Biochemist: This site on a biotin-requiring enzyme from Bacillaceae mixes hydrophobic side chains with charged and polar ones across strands and loops. How does an antibody Fv cover the greasy parts without stranding polar groups away from water?

The target sequence is: MFQKIHEVSSFEQGKIAEVYVKPLEYVYEWEPLFTIQTENGSLAKVHVGASGIIKDIHVTAGETIKADTVLAVIEDDLKLSGSD

The starting design is: VH: QVQLPESGPRLVKPSETLSLTCSVSGESSSRFSYLSTWIRQHPGKGLEWIGNILSSGSTHYSPSLKTRLTISIDTSKNQFYLRLNSATAADTAVYYCARHIVYSSSGLMVDFGDVVWGQGTTVTVSS VL: DIVMTQSPLSLPVTPGEPASISCRSSQSVLNSKPTNFLDWYLQKPGQSPQLLIYLNRVRASGVPDRFSGSGSGTYFTLKISRVEAEDVGVYYCMQDLRLPYTFGQGTKVEIK

Predicted complex (target, then binder):
Amino acid sequence: MFQKIHEVSSFEQGKIAEVYVKPLEYVYEWEPLFTIQTENGSLAKVHVGASGIIKDIHVTAGETIKADTVLAVIEDDLKLSGSD
Amino acid sequence: QVQLPESGPRLVKPSETLSLTCSVSGESSSRFSYLSTWIRQHPGKGLEWIGNILSSGSTHYSPSLKTRLTISIDTSKNQFYLRLNSATAADTAVYYCARHIVYSSSGLMVDFGDVVWGQGTTVTVSS
Amino acid sequence: DIVMTQSPLSLPVTPGEPASISCRSSQSVLNSKPTNFLDWYLQKPGQSPQLLIYLNRVRASGVPDRFSGSGSGTYFTLKISRVEAEDVGVYYCMQDLRLPYTFGQGTKVEIK
């Protein structure tokens, strides 16, 4: 069984502005997880791309992130429907 | 640079299916995913969200339209579609497609507020 | 669904004066504080809607600094510090915390 590890892997660098979720929370597809303040001062919304349970949160508000930083670990909902 | 022309019949008879296509051009490919949305505006009224589809094929529909509504996507053609069955005069509106352009990485989607709207197409449901 | 209610529905203005539009939501659009998932759109006559403000405070690219958002939770205000003739149109608030996304009924801003 694969655990799905989610990371921000890109040219983008930034700072975590807000964290909206906690470990063991169920999230629906497209639910916001964080906001990130980019180097040019814009805020970006980070959404989950699949429903499931938050297994871990690896970042906190105020934390600087780089490419390939793992933000959260989400386990897919293999046996339960999301919001149907 | 990104453009979203809507196309489809502008006149639909009652009880027939309203079908629209949103064709998307000008997007970069490999690191983007999309939330693709249909919105309408009745004559002299405000905006109404119809529904959306994610690149995964996952859909969400307005509760008032859900029983008649299908939204679908063809990622190879960079198009998404609206089908609204059993059309009535109440479905007369300007229909817009819109797309949130997002960074996709490892099951996360990062939205920098990049929303692009089509120009809108008027659909009239009339005998 | 989260219901968005705007006030006023019609707002006649004189160029150079300030203007203010309020938006009330039936549920909080603040997720784990302090960020509010509330957007403002402007639809100019004959045009598609354009994004003005997202996350209640961030101006979209190219939007002048005379536009600002304030408020939190269930009550929000869009302010235009000095209205210009090009600012006429219908303004909508929208919540994007949870699907389905929902719009206010709109506020028509027009020159007196």
């Amino acid at each position: 069984m694969f655990q799905k590890i989610h990371e921000v892997s890109s040219f983008e660098q930034g700072k975590i502005a807000e964290v909206y979720v906690k470990p063991l929370e169920y999230v629906y597809e497209w639910e916001p997880l964080f906001t990130i303040q980019t180097e040019n001062g814009s805020l970006a919304k980070v959404h989950v791309g699949a429903s499931g349970i938050i297994k871990d949160i690896h970042v906190t508000a105020g934390e600087t992130i780089k490419a390939d930083t793992v933000l959260a670990v989400i386990e897919d909902d293999l046996k339960l429907s999301g919001s149907d | 640079q990104v453009q979203l022309p809507e196309s489809g019949p502008r006149l639909v008879k009652p009880s027939e299916t309203l079908s629209l296509t949103c064709s998307v051009s000008g997007e970069s490919s490999s690191r983007f995913s999309y939330l693709s949305t249909w919105i309408r505006q009745h004559p002299g009224k405000g905006l109404e969200w119809i529904g959306n589809i994610l690149s995964s094929g996952s859909t969400h529909y307005s509760p008032s339209l859900k029983t008649r509504l299908t939204i679908s996507i063809d990622t190879s053609k960079n198009q998404f579609y609206l089908r609204l069955n059993s059309a009535t005069a109440a479905d007369t509106a300007v229909y817009y497609c819109a797309r949130h352009i997002v960074y996709s990485s490892s099951g996360l989607m990062v939205d920098f507020g990049d929303v692009v709207w089509g120009q809108g197409t008027t659909v009239t449901v009339s005998s | 669904d989260i219901v968005m209610t705007q006030s006023p529905l019609s707002l006649p203005v004189t160029p150079g004066e300030p203007a203010s539009i309020s938006c009330r939501s039936s549920q909080s659009v603040l997720n784990s504080k302090p960020t509010n998932f509330l957007d403002w759109y402007l639809q100019k006559p004959g045009q598609s809607p354009q994004l003005l403000i997202y996350l209640n405070r961030v101006r979209a690219s190219g939007v002048p600094d005379r536009f600002s958002g304030s408020g939190s939770g269930t009550y929000f205000t869009l302010k235009i510090s000095r209205v210009e003739a090009e600012d006429v149109g219908v303004y909508y608030c929208m919540q994007d915390l949870r699907l389905p996304y929902t719009f206010g009924q709109g506020t028509k801003v027009e020159i007196k």

Structural biologist: All structures and binding effects here are computed, not measured, and may be mistaken. H: and L: mark the binder's heavy and light chains, and residues without such a prefix belong to the target. Numbering is sequential along each chain and follows no antibody scheme. Each variant builds on the best design so far, initially the starting design, which has no reliable placement on the target.

Biochemist: What does L:F37->T do in CDR-L1?

Structural biologist: Computed binding goes down, so L:F37 stays. An aromatic ring gives way to a small polar side chain, but neither version docks convincingly, so contacts cannot explain the drop.

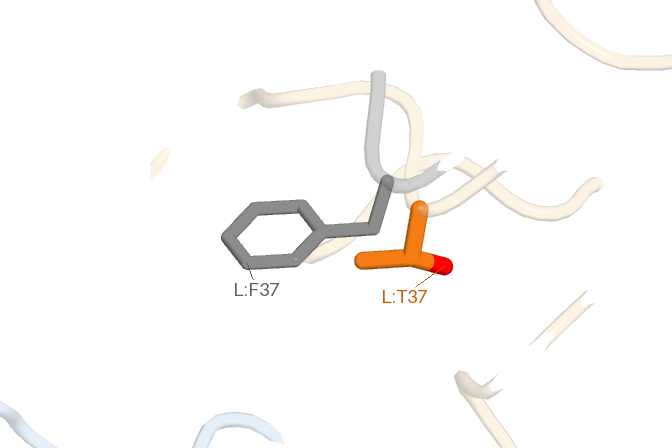
L:F37->T, with the old binder overlaid on the new pose, the old side chain gray and the new orange; target residues, otherwise blue, are too distant to appear. In every panel, a dashed line is a polar contact in that particular model; the text follows the consensus of the predictions, so the two can differ.

Biochemist: And L:Y101->R in CDR-L3?

Structural biologist: Computed binding is essentially unchanged. The arginine lies against target W30, where the tyrosine had no dependable placement. Cations can pair well with aromatic rings, but this contact brings no clear gain, and the replacement is not kept.

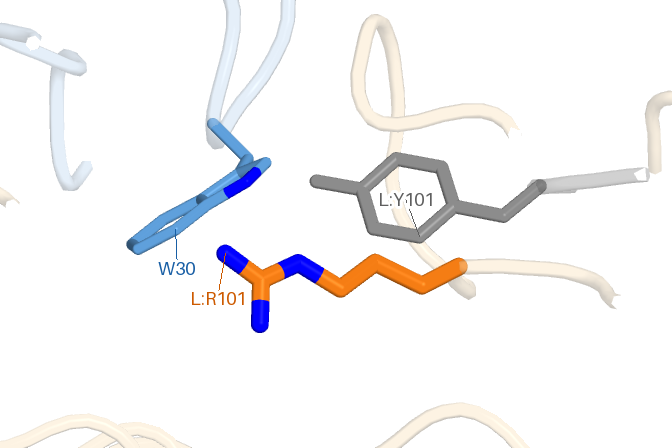
L:Y101->R with target W30.

Biochemist: What about H:F112->V in CDR-H3 together with L:S32->L in CDR-L1?

Structural biologist: The pair is computed to be unfavorable and is dropped. One replacement shrinks a hydrophobic side chain, and the other makes a polar position greasy. With no trustworthy pose before or after, the cause stays open.

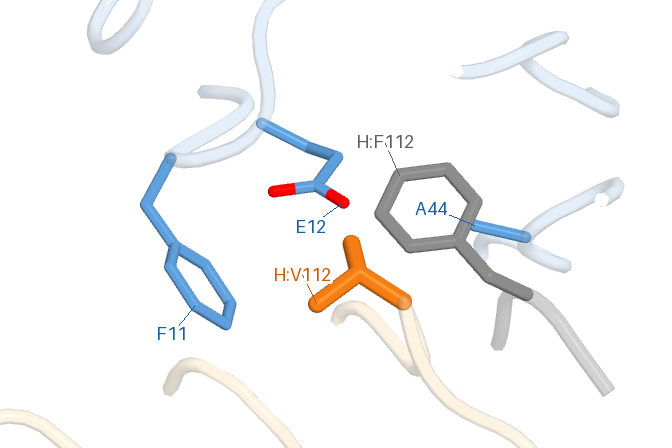
H:F112->V with target F11, E12 and A44, the old binder overlaid on the new pose.

Biochemist: How do H:R31->S in CDR-H1 and H:M109->Y in CDR-H3 fare?

Structural biologist: Computed binding goes up, making this the best design so far. A defined pose emerges, in which H:Y109 rests against W30 and G49 while its backbone hydrogen-bonds to the backbone of target H47. H:S31 makes no lasting contact. A flat ring plausibly suits a surface of tryptophan and glycine, though removing the arginine could also matter. Both replacements carry forward.

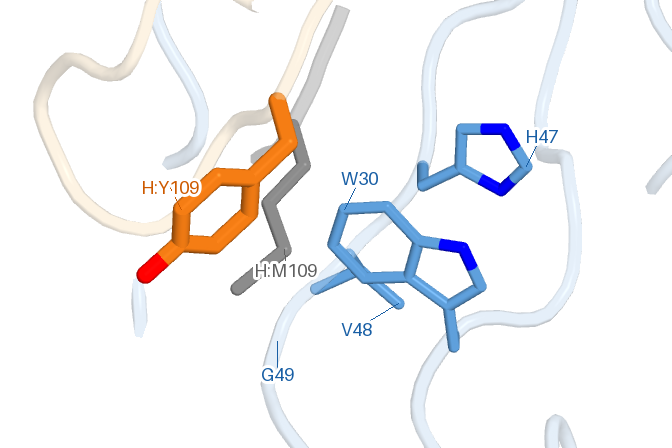
H:M109->Y with target W30, H47, V48 and G49.

Biochemist: What happens with L:R98->N in CDR-L3?

Structural biologist: It lowers computed binding, so the arginine stays. L:R98 lies against Y28 and forms a salt bridge with E31. Short, neutral asparagine cannot supply that charge pairing, which may be why the pose becomes uncertain.

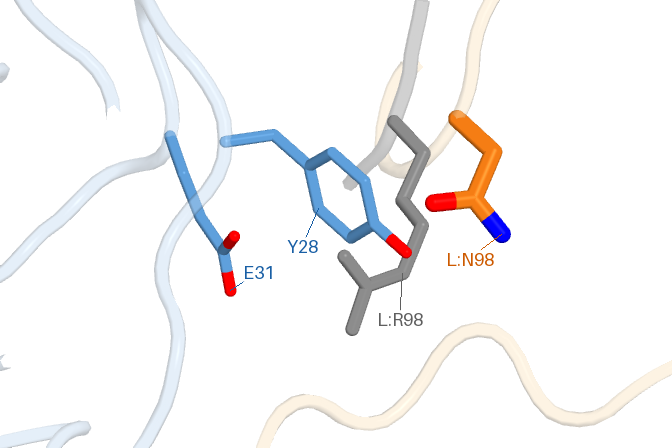
L:R98->N overlaid on the earlier pose, with target Y28 and E31.

Biochemist: And H:Y109->F combined with L:R98->E?

Structural biologist: Computed binding falls sharply, and neither is kept. No reliable pose remains. Phenylalanine retains the ring that meets W30 and G49 but lacks the hydroxyl, while glutamate reverses the charge facing E31. Repulsion is a reasonable suspect, but this variant cannot separate the two effects.

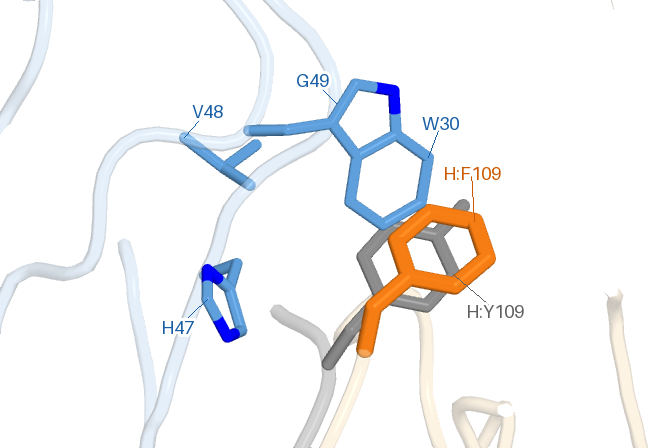
H:Y109->F with target W30, H47, V48 and G49.

Biochemist: What comes of H:Y103->L in CDR-H3 with L:Y54->M in the framework?

Structural biologist: That combination is computed to be unfavorable, so both tyrosines remain. Beforehand, H:Y103 leans on F11, and L:Y54 just grazes target S42 and L43. Afterward, the placement is uncertain. Aliphatic side chains may fit less well than the rings, though either replacement could be responsible.

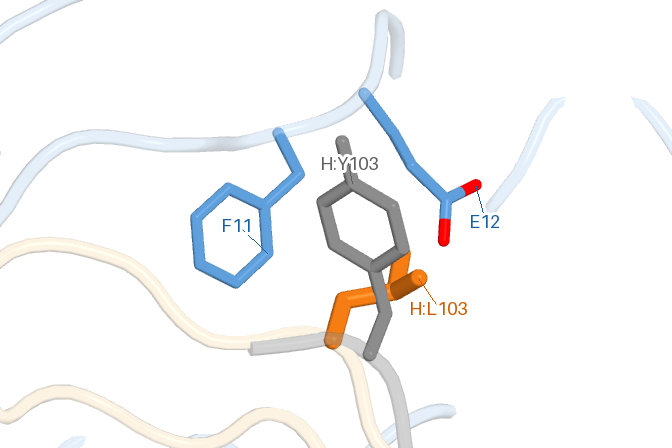
H:Y103->L with target F11 and E12.

Biochemist: What about H:D111->F in CDR-H3?

Structural biologist: Computed binding goes down steeply, and the variant is discarded. H:D111 makes a backbone-to-backbone hydrogen bond with K45, whereas the phenylalanine version has no settled pose. That bond does not directly involve the side chain, so I can only infer that added bulk or lost charge disturbs the loop's fit against the strand.

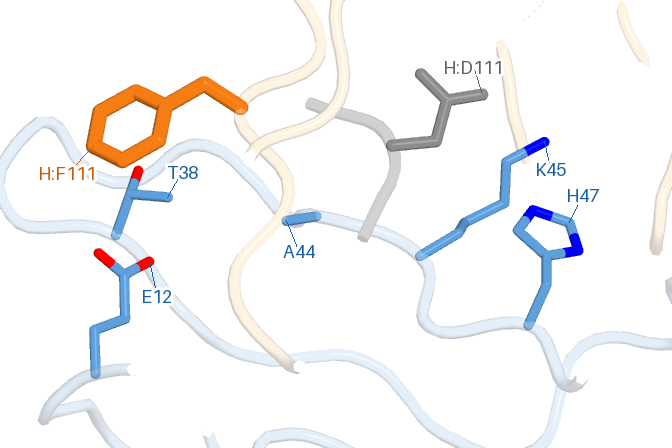
H:D111->F overlaid on the earlier pose, with target E12, T38, A44, K45 and H47.

Biochemist: How does L:T35->E in CDR-L1 turn out?

Structural biologist: It is computed to be favorable and gives the best design so far. Threonine hydrogen-bonds to E18 and touches Y20. Glutamate still touches Y20 and now hydrogen-bonds to it, although it sits near the like charge of E18. Elsewhere, H:S106 gains hydrogen bonds with target H6 and E7, and H:L108 meets target L33, while L:N31 loses its bond to the P32 backbone. The gains apparently outweigh the costs.

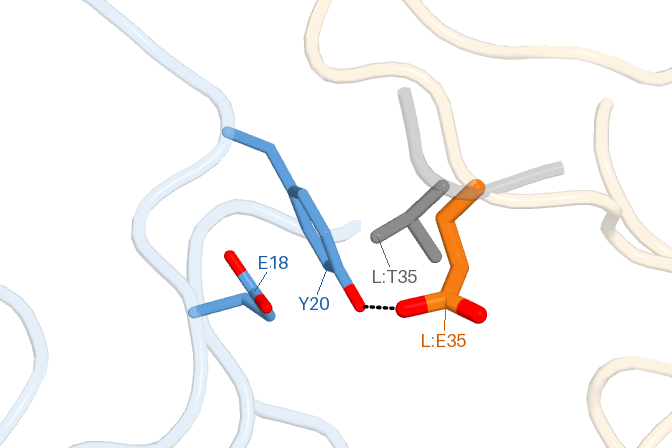
L:T35->E with target E18 and Y20.

Biochemist: And H:G113->Q in CDR-H3?

Structural biologist: There is a large drop in computed binding, so glycine stays. It has no persistent target contact, yet glutamine leaves the binder without a credible pose. Contacts do not explain this; perhaps the loop needs glycine's small size or unusual backbone angles.

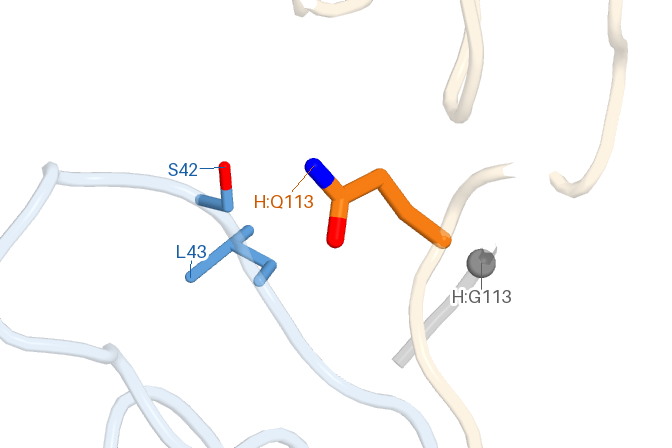
H:G113->Q overlaid on the earlier pose, with target S42 and L43.

Biochemist: What does H:S58->Y do in CDR-H2?

Structural biologist: Computed binding holds about level, and serine is retained. Tyrosine turns a glancing contact with E29 into a hydrogen bond, and L:R98 picks up contact with Y28. However, H:S106 loses its bond to E7 and H:L108 leaves target L33, so the changes may cancel.

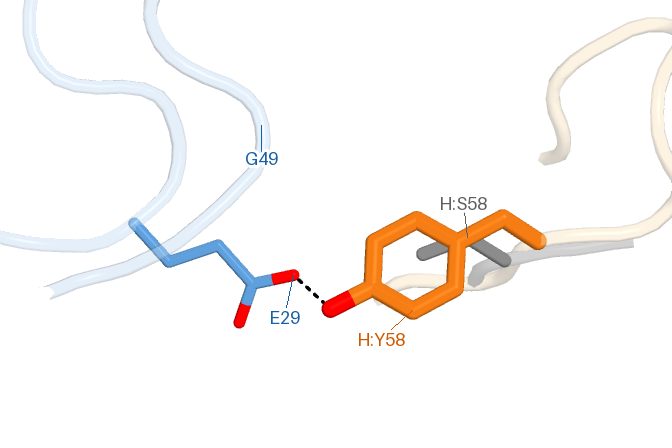
H:S58->Y with target E29 and G49.

Biochemist: What about H:Y109->S with its neighbor H:V110->D?

Structural biologist: Together they are computed to be strongly unfavorable and are set aside. The tyrosine covers W30 and G49, and the valine sits against V46, but the variant has no dependable placement. A small alcohol and a carboxylate probably suit those nonpolar surfaces poorly, though their separate costs are unknown.

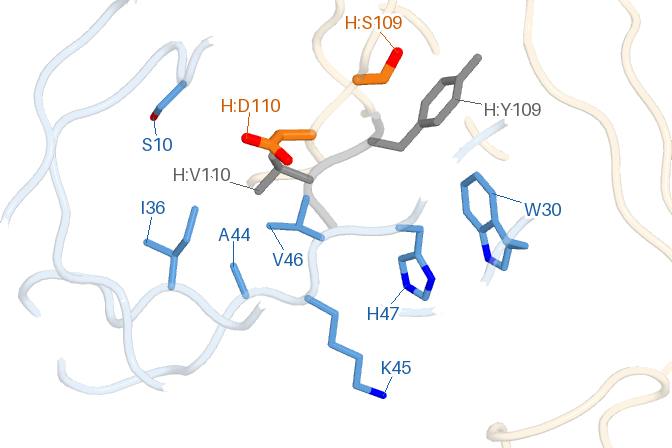
H:Y109->S and H:V110->D overlaid on the earlier pose, with target residues including W30, K45, V46 and H47.

Biochemist: And H:F32->S in CDR-H1 with H:H60->N in CDR-H2?

Structural biologist: Computed binding goes down, and neither carries forward. H:H60 hydrogen-bonds to E29 and rests on W30, and asparagine does neither. The H:S106 hydrogen bonds and the H:L108 contact with target L33 also disappear. Neither H:F32 nor H:S32 steadily touches the target, so the histidine is the more visible loss, but an effect on CDR-H1 shape remains possible.

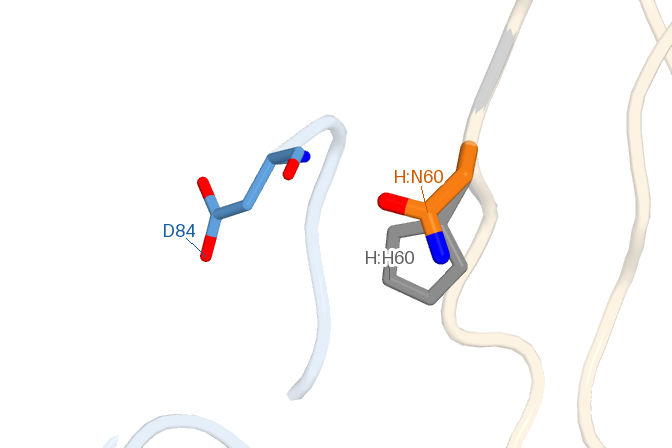
H:H60->N with target D84, the old binder overlaid on the new pose.

Biochemist: What follows from H:S106->G in CDR-H3?

Structural biologist: Computed binding rises, and this becomes the best design so far. Serine's hydrogen bonds with target H6 and the E7 backbone give way to a faint brush with K4 and I5, and H:L108 loses contact with target L33. The contacts do not account for the gain. Glycine might relieve strain in the loop.

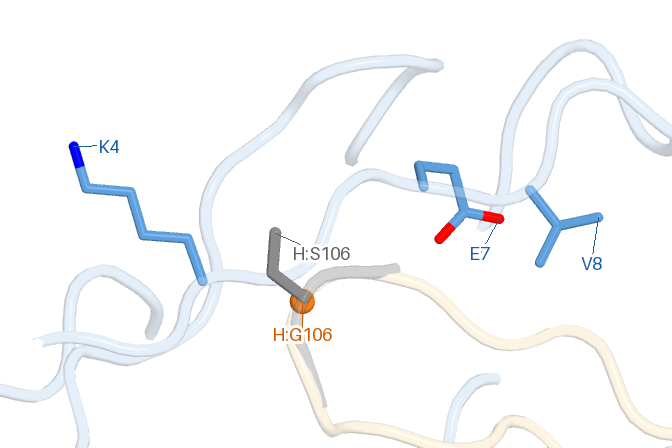
H:S106->G with target K4, E7 and V8.

Biochemist: How about H:Y103->R with H:G107->L in the same loop?

Structural biologist: The pair is computed to be favorable, and both are kept. H:Y103 has no stable contact by this stage, whereas arginine lies against F11 and forms a salt bridge with E12. H:L107 preserves glycine's backbone hydrogen bond with G49 and adds packing against target H6, G49 and A50. H:S105, H:L108 and H:V110 also gather on F11, while H:H60, H:L108 and H:V110 lose contact with W30, V48 and V46, respectively. Charge pairing and added burial may both help, but neither is isolated.

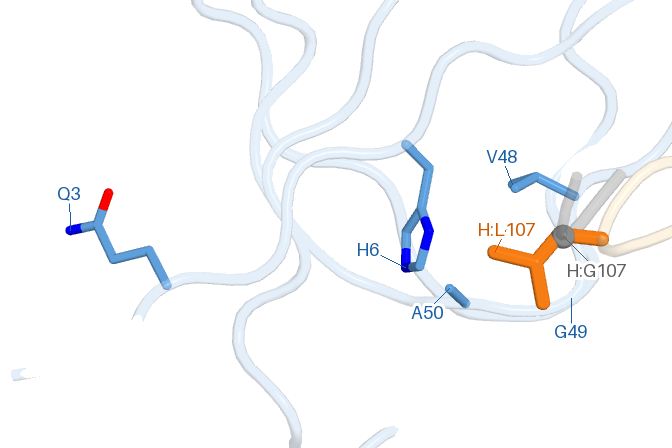
H:G107->L with target Q3, H6, V48, G49 and A50.

Biochemist: Which design is best overall?

Structural biologist: The one combining H:R31->S, H:Y103->R, H:S106->G, H:G107->L, H:M109->Y and L:T35->E. Its computed binding is far above the starting design's, with moderate confidence in the predicted interface.

Its sequence is: VH: QVQLPESGPRLVKPSETLSLTCSVSGESSSSFSYLSTWIRQHPGKGLEWIGNILSSGSTHYSPSLKTRLTISIDTSKNQFYLRLNSATAADTAVYYCARHIVRSSGLLYVDFGDVVWGQGTTVTVSS VL: DIVMTQSPLSLPVTPGEPASISCRSSQSVLNSKPENFLDWYLQKPGQSPQLLIYLNRVRASGVPDRFSGSGSGTYFTLKISRVEAEDVGVYYCMQDLRLPYTFGQGTKVEIK

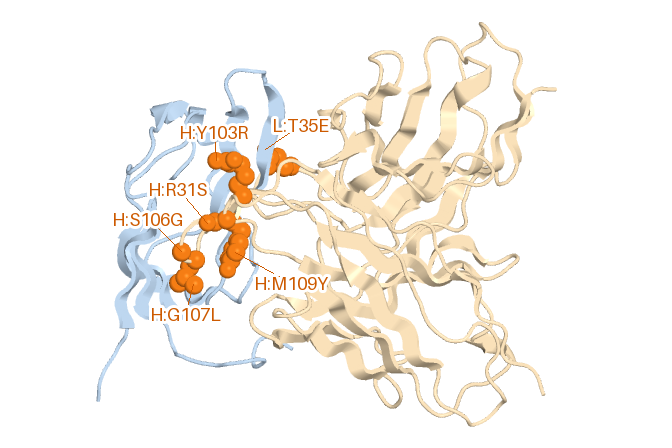
The whole final complex, with the target pale blue, the binder pale orange and side chains that differ from the start as orange spheres.

Biochemist: So what does this target want from a binder?

Structural biologist: The predictions favor a CDR-H3 whose backbone pairs with target G49, H47 and K45 through H:L107, H:Y109 and H:D111. Around that pairing, they favor an aromatic H:Y109 against W30, aliphatic side chains at H:L107, H:L108 and H:V110, the latter two against F11, and a long cation at H:R103 reaching E12. H:L35 and H:L54 help cover W30. On the light chain, L:E35 hydrogen-bonds to Y20, the L:F37 ring meets Y20, P32 and K45, and acidic L:D96 pairs with K45.

They also favor glycine at H:G106 and H:G113. They argue against a bulky ring replacing H:D111, small or charged residues replacing H:Y109 and H:V110 together, and removing the positive charge of L:R98, even though it makes no steady contact in the final model.